The target is a BrnT family toxin from Rhizobium.

Target sequence: MKIGGFDWDNGNWPKCGKHGLSKSQIESIFDGDVRVLDDSSDRDEEHRYRGIGKDGDDRYTFIVFCLRRKNRLTLLRPVSARYMHAKEVRHLEQQKA

Starting nanobody, numbered sequentially along the chain: QVQLQESGGGLVQAGGSLRLSCAASGRTQSLQQEGWFRKAPGKEREFVAAIFWPLGITYYADSVKGRFAFSRDNAKNTVYLQMNSLKPEDTAVYYCVASSFLSLNVDRASSYKYWGQGTQVTVSS

This is the structural model for those sequences.
């Protein structure tokens, strides 16, 4: 199974951008390192994964997304995205140490 | 840091099977994506297979689909690549690779921070 792109419709956009990230900024998070926080997966299209990544300007983001199957492709569907607060970033960096 | 060590390579006749092993050590709890690349003489390094553990997603290059399969022994922090129906064109040095993150570019070498030293697989006709 391969991720074939992103899934956007009226159900998740513009809602996913309410914290100031554009579609292209949200998509760019997945061009880099994304640490998925959930330890087990349910491949149900309703299961929401939480992830930490960085946008194109190297700012830490928190993103919620799910997987959708359309036309024999698996698509990544962003649900929400926001920049992380300094406290959250410090906590994350301590856990990586 | 994470260290990867491959084993299980060797010489096999066409149509045969081999199982490669990749033992991980160090901070292995951080790994989220593991896979294999190969380098044949005179060819560029090529993606073979990968798995992203949190989502349960597997990827195989078209040239190996149906013939190669992942498995894992969590107790030993070891990933296996079962290679069946081997062909002379599968001859290569096979590298175990790993990353601490999801990357949609699974077939790019730059998606993987950790690399093993490689193990030679030679398939004779």
């Amino acid at each position: 199974m391969k991720i074939g792109g992103f899934d956007w419709d009226n159900g998740n956009w513009p809602k996913c951008g309410k914290h100031g990230l554009s579609k292209s900024q949200i998509e760019s998070i997945f061009d880099g390192d994304v640490r998925v926080l959930d330890d087990s997966s349910d491949r149900d299209e309703e299961h929401r994964y939480r992830g930490i990544g960085k946008d194109g300007d190297d700012r830490y983001t928190f993103i919620v997304f799910c997987l959708r199957r359309k036309n024999r492709l698996t698509l990544l569907r962003p649900v929400s995205a926001r920049y992380m607060h300094a406290k959250e970033v410090r906590h994350l960096e301590q856990q990586k140490a | 840091q994470v260290q990867l060590q491959e084993s299980g390579g060797g010489l096999v006749q066409a149509g045969g099977s081999l199982r490669l092993s990749c033992a991980a050590s160090g901070r292995t709890q951080s790994l989220q994506q593991e896979g294999w690349f190969r380098k044949a003489p005179g060819k560029e390094r090529e993606f073979v297979a990968a798995i992203f553990w949190p989502l349960g997603i597997t990827y195989y290059a078209d040239s190996v689909k149906g013939r190669f399969a992942f498995s894992r022994d969590n107790a030993k922090n070891t990933v296996y690549l079962q290679m069946n129906s081997l062909k002379p064109e599968d001859t290569a040095v096979y590298y175990c690779v790993a990353s601490s993150f999801l990357s949609l570019n699974v077939d790019r070498a730059s998606s993987y921070k950790y690399w093993g030293q490689g193990t030679q697989v030679t398939v004779s006709s």

The structures and binding effects below come from a structure prediction model and are presumably reasonable guesses, but none has been measured.

## Mutant 1: F101K

What does F101K, in the nanobody's CDR3, do to the starting design?

Prediction: Computed binding falls sharply. F101 lies against the target's loop residues D33 and V34, whereas the lysine mutant cannot be placed on the target with confidence. A positive charge near D33 might look attractive, but it probably cannot make up for losing a broad, nonpolar ring. The starting design remains the current lead.

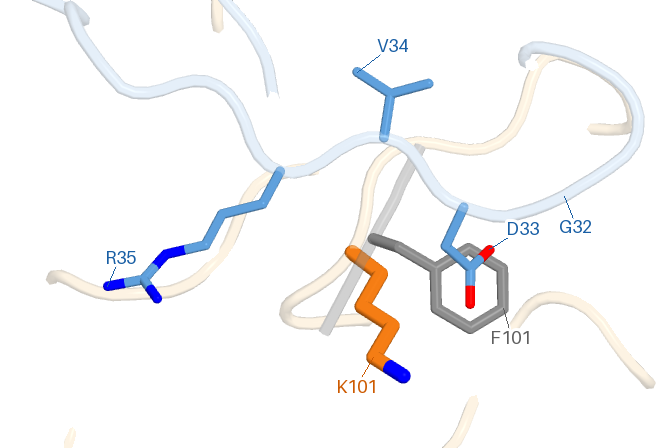
F101K beside target G32, D33, V34 and R35, with the old side chain in gray, the new one in orange and the target's residues in blue. These views use one predicted model apiece and draw its polar contacts as dashes; the text goes by what most predictions agree on, which may be fewer bonds.

## Mutant 2: Q32S/L55I

How does the nanobody fare with Q32S in CDR1 and L55I in CDR2?

Prediction: It scores far below the current lead, with no reliable bound structure. Q32 rests on target R35 and V36 and hydrogen-bonds to the V36 backbone, while L55 touches target V36, Y49 and L67. Serine may be too short for that bond, and isoleucine branches closer to the backbone than leucine. Either mutation could be responsible, and neither is kept.

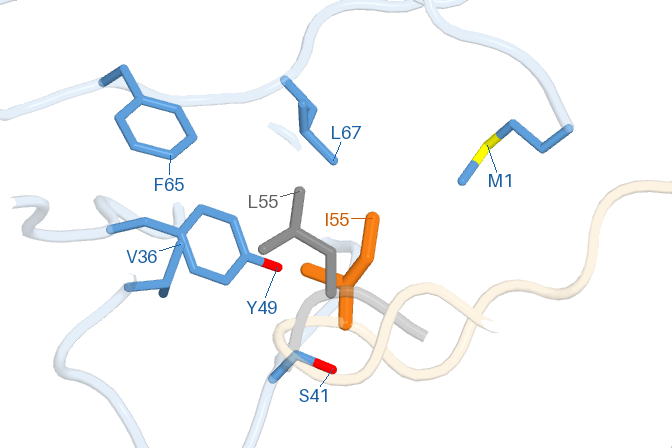
L55I, laid onto the earlier design's pose, with target M1, V36, S41, Y49, F65 and L67.

## Mutant 3: T58V

What happens when CDR2 takes T58V?

Prediction: The mutation is predicted to impair binding severely, and it is dropped. T58 forms a backbone-to-backbone hydrogen bond with target M1. Valine is nearly the same shape and could in principle make the same bond, yet the model finds no convincing complex. The contacts do not explain this loss.

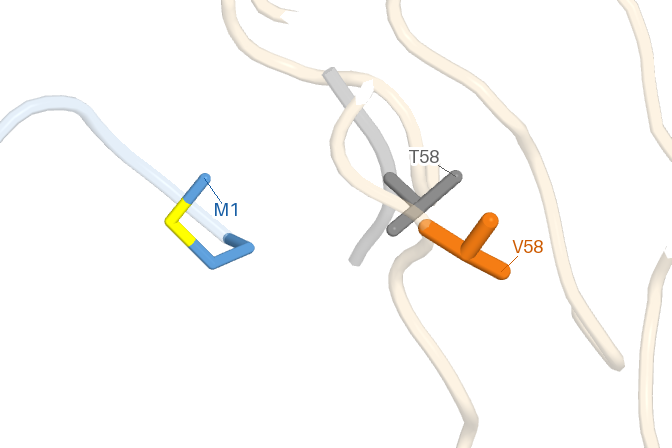
T58V next to target M1.

## Mutant 4: F52R

What is the effect of F52R, also in CDR2?

Prediction: Computed binding goes down steeply, so the current lead stands. F52 presses against V36, a hydrophobic residue on a target strand, and with arginine the nanobody's position becomes uncertain. A plausible reason is that a charged group is costly to bury against a nonpolar surface.

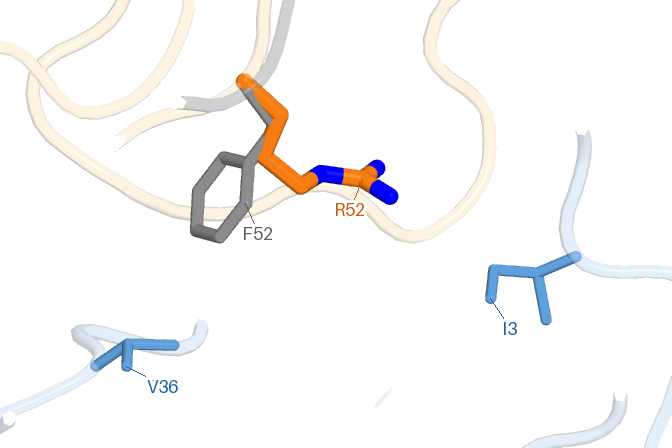
F52R, superimposed on the earlier design's pose, with target I3 and V36.

## Mutant 5: W53I

How does W53I in CDR2 compare with the current lead?

Prediction: It scores clearly above it and becomes the current lead. Position 53 hardly meets the target: tryptophan grazes target S41, and isoleucine grazes R43. The larger changes are elsewhere. Nanobody L55 gains contact with target F65, L102 settles onto target V36, and N105 forms a hydrogen bond to the backbone of target D31, while F52 leaves V36. Removing the bulky ring may let the loops seat themselves differently.

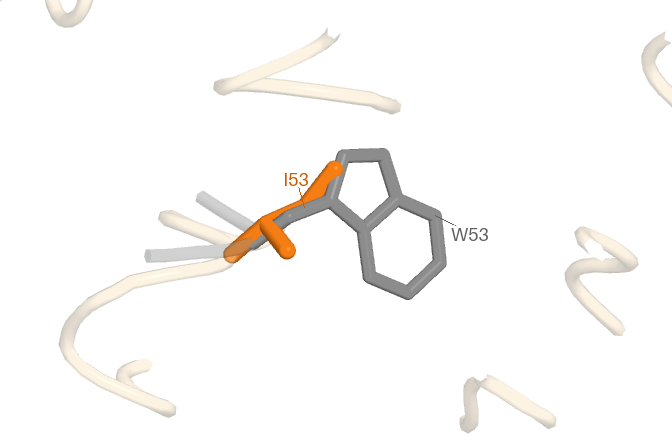
W53I, with no target residue close enough to be drawn.

## Mutant 6: Q32M/L55M

What comes of Q32M/L55M, which puts methionine into both CDR1 and CDR2?

Prediction: The pair is predicted to impair binding heavily and is discarded. No dependable complex emerges. Methionine lacks the amide with which Q32 bonds to the target's V36 backbone, and it is more flexible than L55, which in the current lead nestles against target Y49, F65 and L67. As with Q32S/L55I, the two effects cannot be separated.

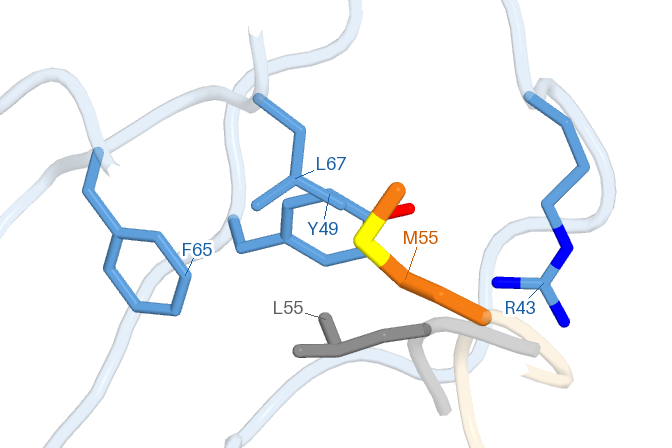
L55M, laid onto the earlier design's pose, with target R43, Y49, F65 and L67.

## Mutant 7: P54Y/Y59W

Where does the CDR2 double mutant P54Y/Y59W rank?

Prediction: It scores far below the current lead, which is retained. P54 touches target V36, and its backbone hydrogen-bonds to target R43. Y59 lies along target K2 and I3 and bonds to the I3 backbone. The mutant's placement is too uncertain to show new contacts. Tyrosine may be too bulky at 54, or tryptophan may fit poorly beside the target's N-terminus.

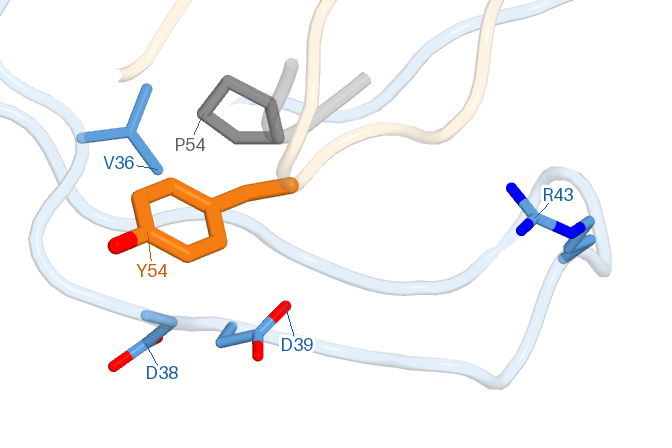
P54Y among target V36, D38, D39 and R43.

## Mutant 8: L55V

What does L55V do on its own?

Prediction: Computed binding goes down, and leucine stays. Valine still touches target Y49 and L67 but no longer reaches F65, and nearby nanobody I57 loses contact with target I3. Both side chains are hydrophobic, so the shorter, differently branched valine probably just fills the site less well.

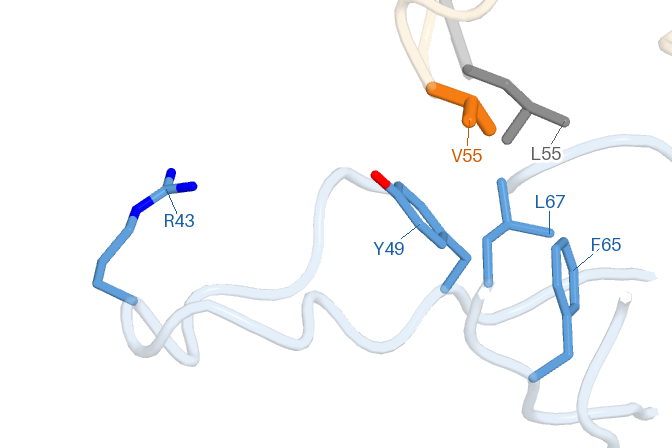
L55V with target R43, Y49, F65 and L67.

## Mutant 9: D107G

What follows from D107G in CDR3?

Prediction: Computed binding is about the same, so the mutation is not adopted. Neither aspartate nor glycine has a lasting contact with the target. The hydrogen bond from nanobody N105 to the backbone of target D31 disappears without evident cost, suggesting that it contributes little.

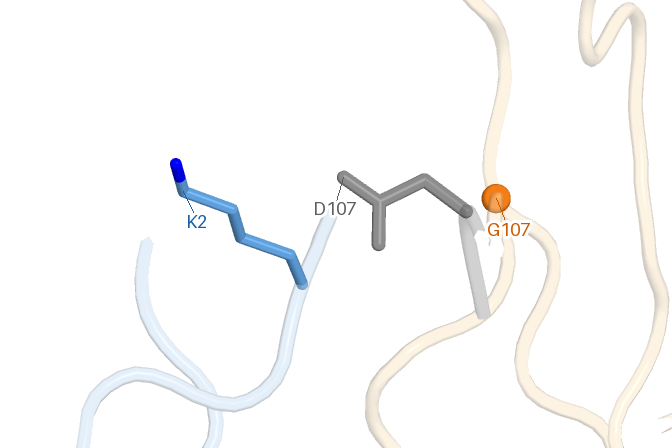
D107G with target K2.

## Mutant 10: S103N

How does the nanobody respond to S103N in CDR3?

Prediction: Computed binding goes up by a wide margin, and W53I/S103N is now the current lead. Serine only brushes target G32 and D33, while asparagine hydrogen-bonds to D33. Its longer side chain ends in an amide, a good hydrogen-bond donor for an acidic loop. With no other contact gained or lost, this bond is the likely source of the improvement.

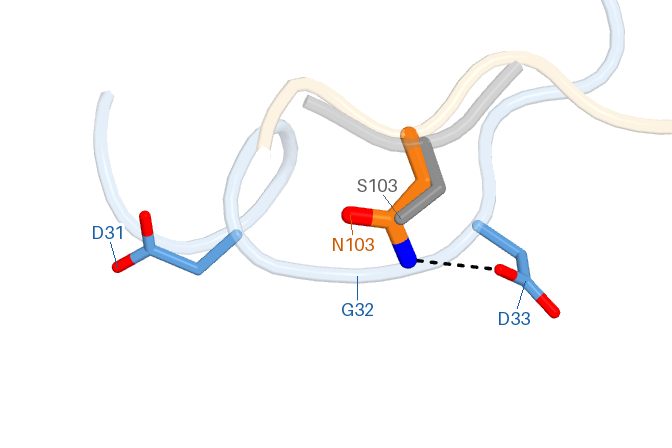
S103N beside target D31, G32 and D33.

## Mutant 11: F52L/P54L

What do two new CDR2 leucines, F52L/P54L, do together?

Prediction: They are predicted to improve binding, and both join the current lead. P54 touches target V36 and makes a backbone hydrogen bond to R43. L54 gives up that bond but spreads across target V36, L37, D38 and Y49. Meanwhile, F52's contact with target I3 dwindles to a light touch with leucine, and nanobody L55 loses target F65. The broader packing at 54 is a plausible explanation, though neither mutation is tested alone.

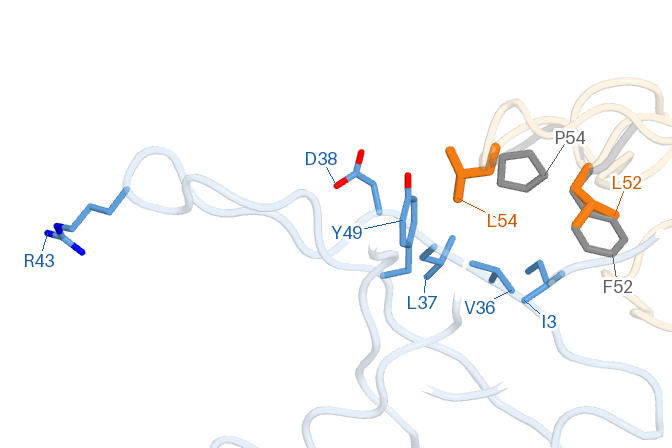
F52L/P54L with target I3, V36, L37, D38, R43 and Y49.

## Mutant 12: L55N

How does L55N fare in this remodelled CDR2?

Prediction: The mutant scores far below the current lead and is set aside. Asparagine keeps the contact with target L67 but loses Y49. Nanobody S30 and Q32 also let go of target R35, and L54 of target L37, although L102 gains target F65. Asparagine is close to leucine in size but polar. Together with L55V, this suggests that the site needs both hydrophobicity and reach.

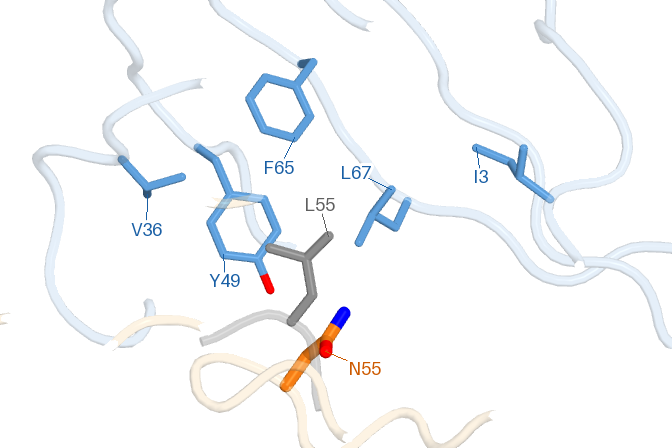
L55N with target I3, V36, Y49, F65 and L67.

## Mutant 13: F101Y

What changes with F101Y in CDR3?

Prediction: Computed binding holds about level, and phenylalanine is retained. Both rings lie against target D33, V34 and R35, and the added hydroxyl finds no new partner. Given the outcome of F101K, the aromatic surface seems to be what matters here.

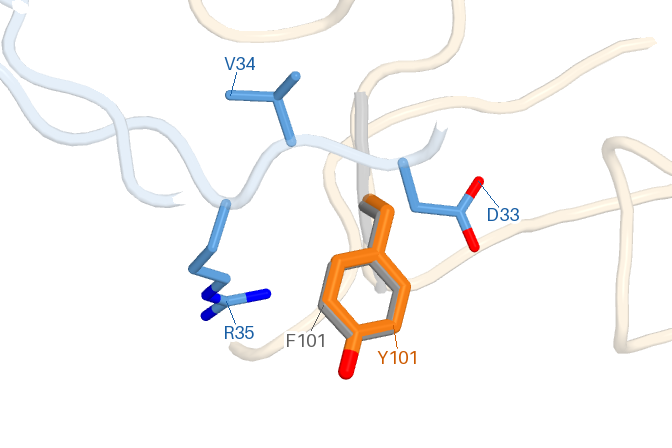
F101Y against target D33, V34 and R35.

## Mutant 14: N105R

What is the result of N105R, further along CDR3?

Prediction: It scores on a par with the current lead and is not carried forward. Asparagine hydrogen-bonds to the backbone of target D31, whereas arginine rests on D31 and forms a salt bridge with it. Nanobody N103 gains contact with target G32, but L104 loses target I3. These changes may cancel, and a surface salt bridge often adds little because water competes for both charges.

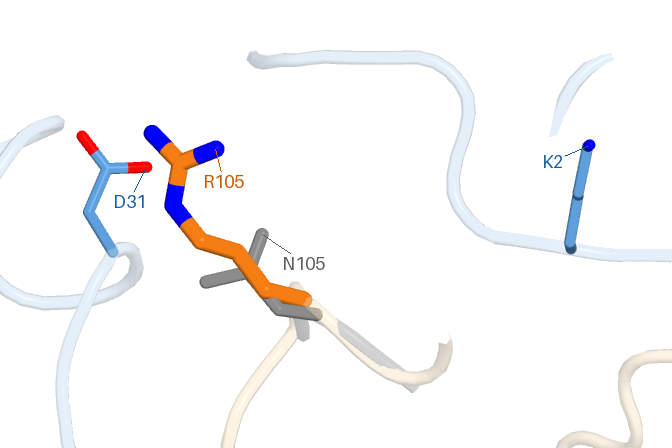
N105R with target K2 and D31.

## Mutant 15: S30Y

How does S30Y in CDR1 affect the design?

Prediction: Computed binding is essentially unchanged, so serine stays. Either residue hydrogen-bonds to target R35 through its own backbone, and the tyrosine ring adds no contact. That probably explains why such different side chains do equally well.

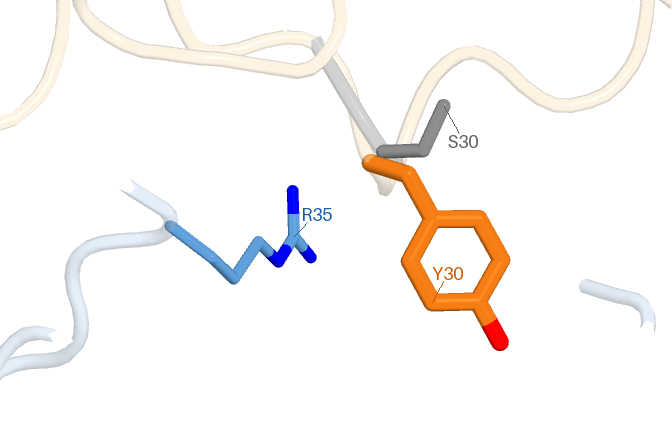
S30Y near target R35.

## Mutant 16: G56D/D107S

What happens with G56D in CDR2 and D107S in CDR3?

Prediction: The pair is predicted to leave binding much as it is, and the current lead is unchanged. Neither position holds a steady contact with the target before or after mutation. Moving a negative charge between them therefore seems to offer the interface nothing.

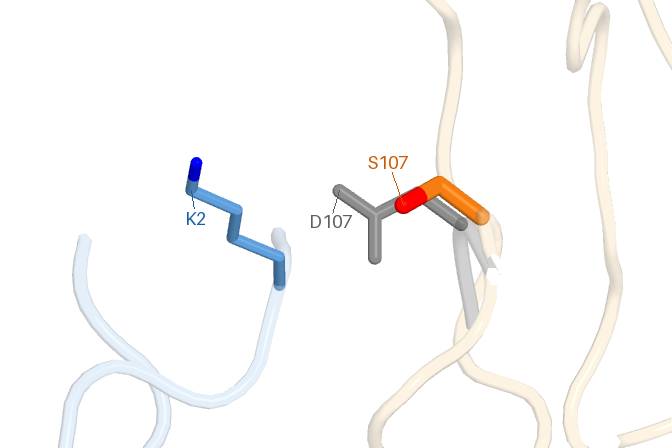
D107S with target K2.

## What the target favors

The best design overall is F52L/W53I/P54L/S103N, which has a confidently modelled interface and scores far above the starting nanobody in computed binding.

Its sequence is: QVQLQESGGGLVQAGGSLRLSCAASGRTQSLQQEGWFRKAPGKEREFVAAILILLGITYYADSVKGRFAFSRDNAKNTVYLQMNSLKPEDTAVYYCVASSFLNLNVDRASSYKYWGQGTQVTVSS

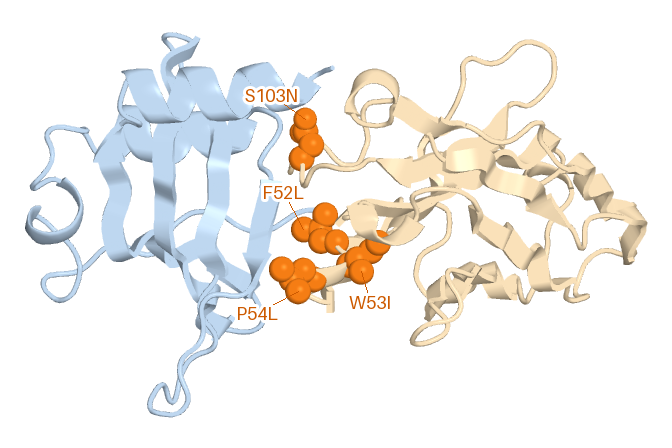
The whole final complex, with the target in pale blue, the nanobody in pale orange and the side chains that differ from the start as orange spheres.

The predictions favor hydrophobic CDR2 side chains against the target's strands. Nanobody L54 covers target V36, L37, D38 and Y49, and L55 meets Y49 and L67. Leucine does best of the residues tried at 55. Isoleucine is preferred to tryptophan at 53, and leucine is accepted at 52 alongside L54.

Along the target's F30 to R35 stretch, they favor an aromatic ring at nanobody position 101 and asparagine at 103 to bond with target D33. The modelled interface also includes backbone hydrogen bonds from nanobody S30 and S100 to target R35 and from L102 to V34, with L104 against target I3 and F30. Nanobody Q32 bonds to the target's V36 backbone, and I57 and Y59 meet its N-terminus. Q32 and Y59 are sensible to keep, though both are changed only in double mutants.

The predictions argue against a positive charge at nanobody 52 or 101, a shorter or polar side chain at 55, and valine at 58. The substitutions tried at 30, 56, 105 and 107 make little difference to computed binding.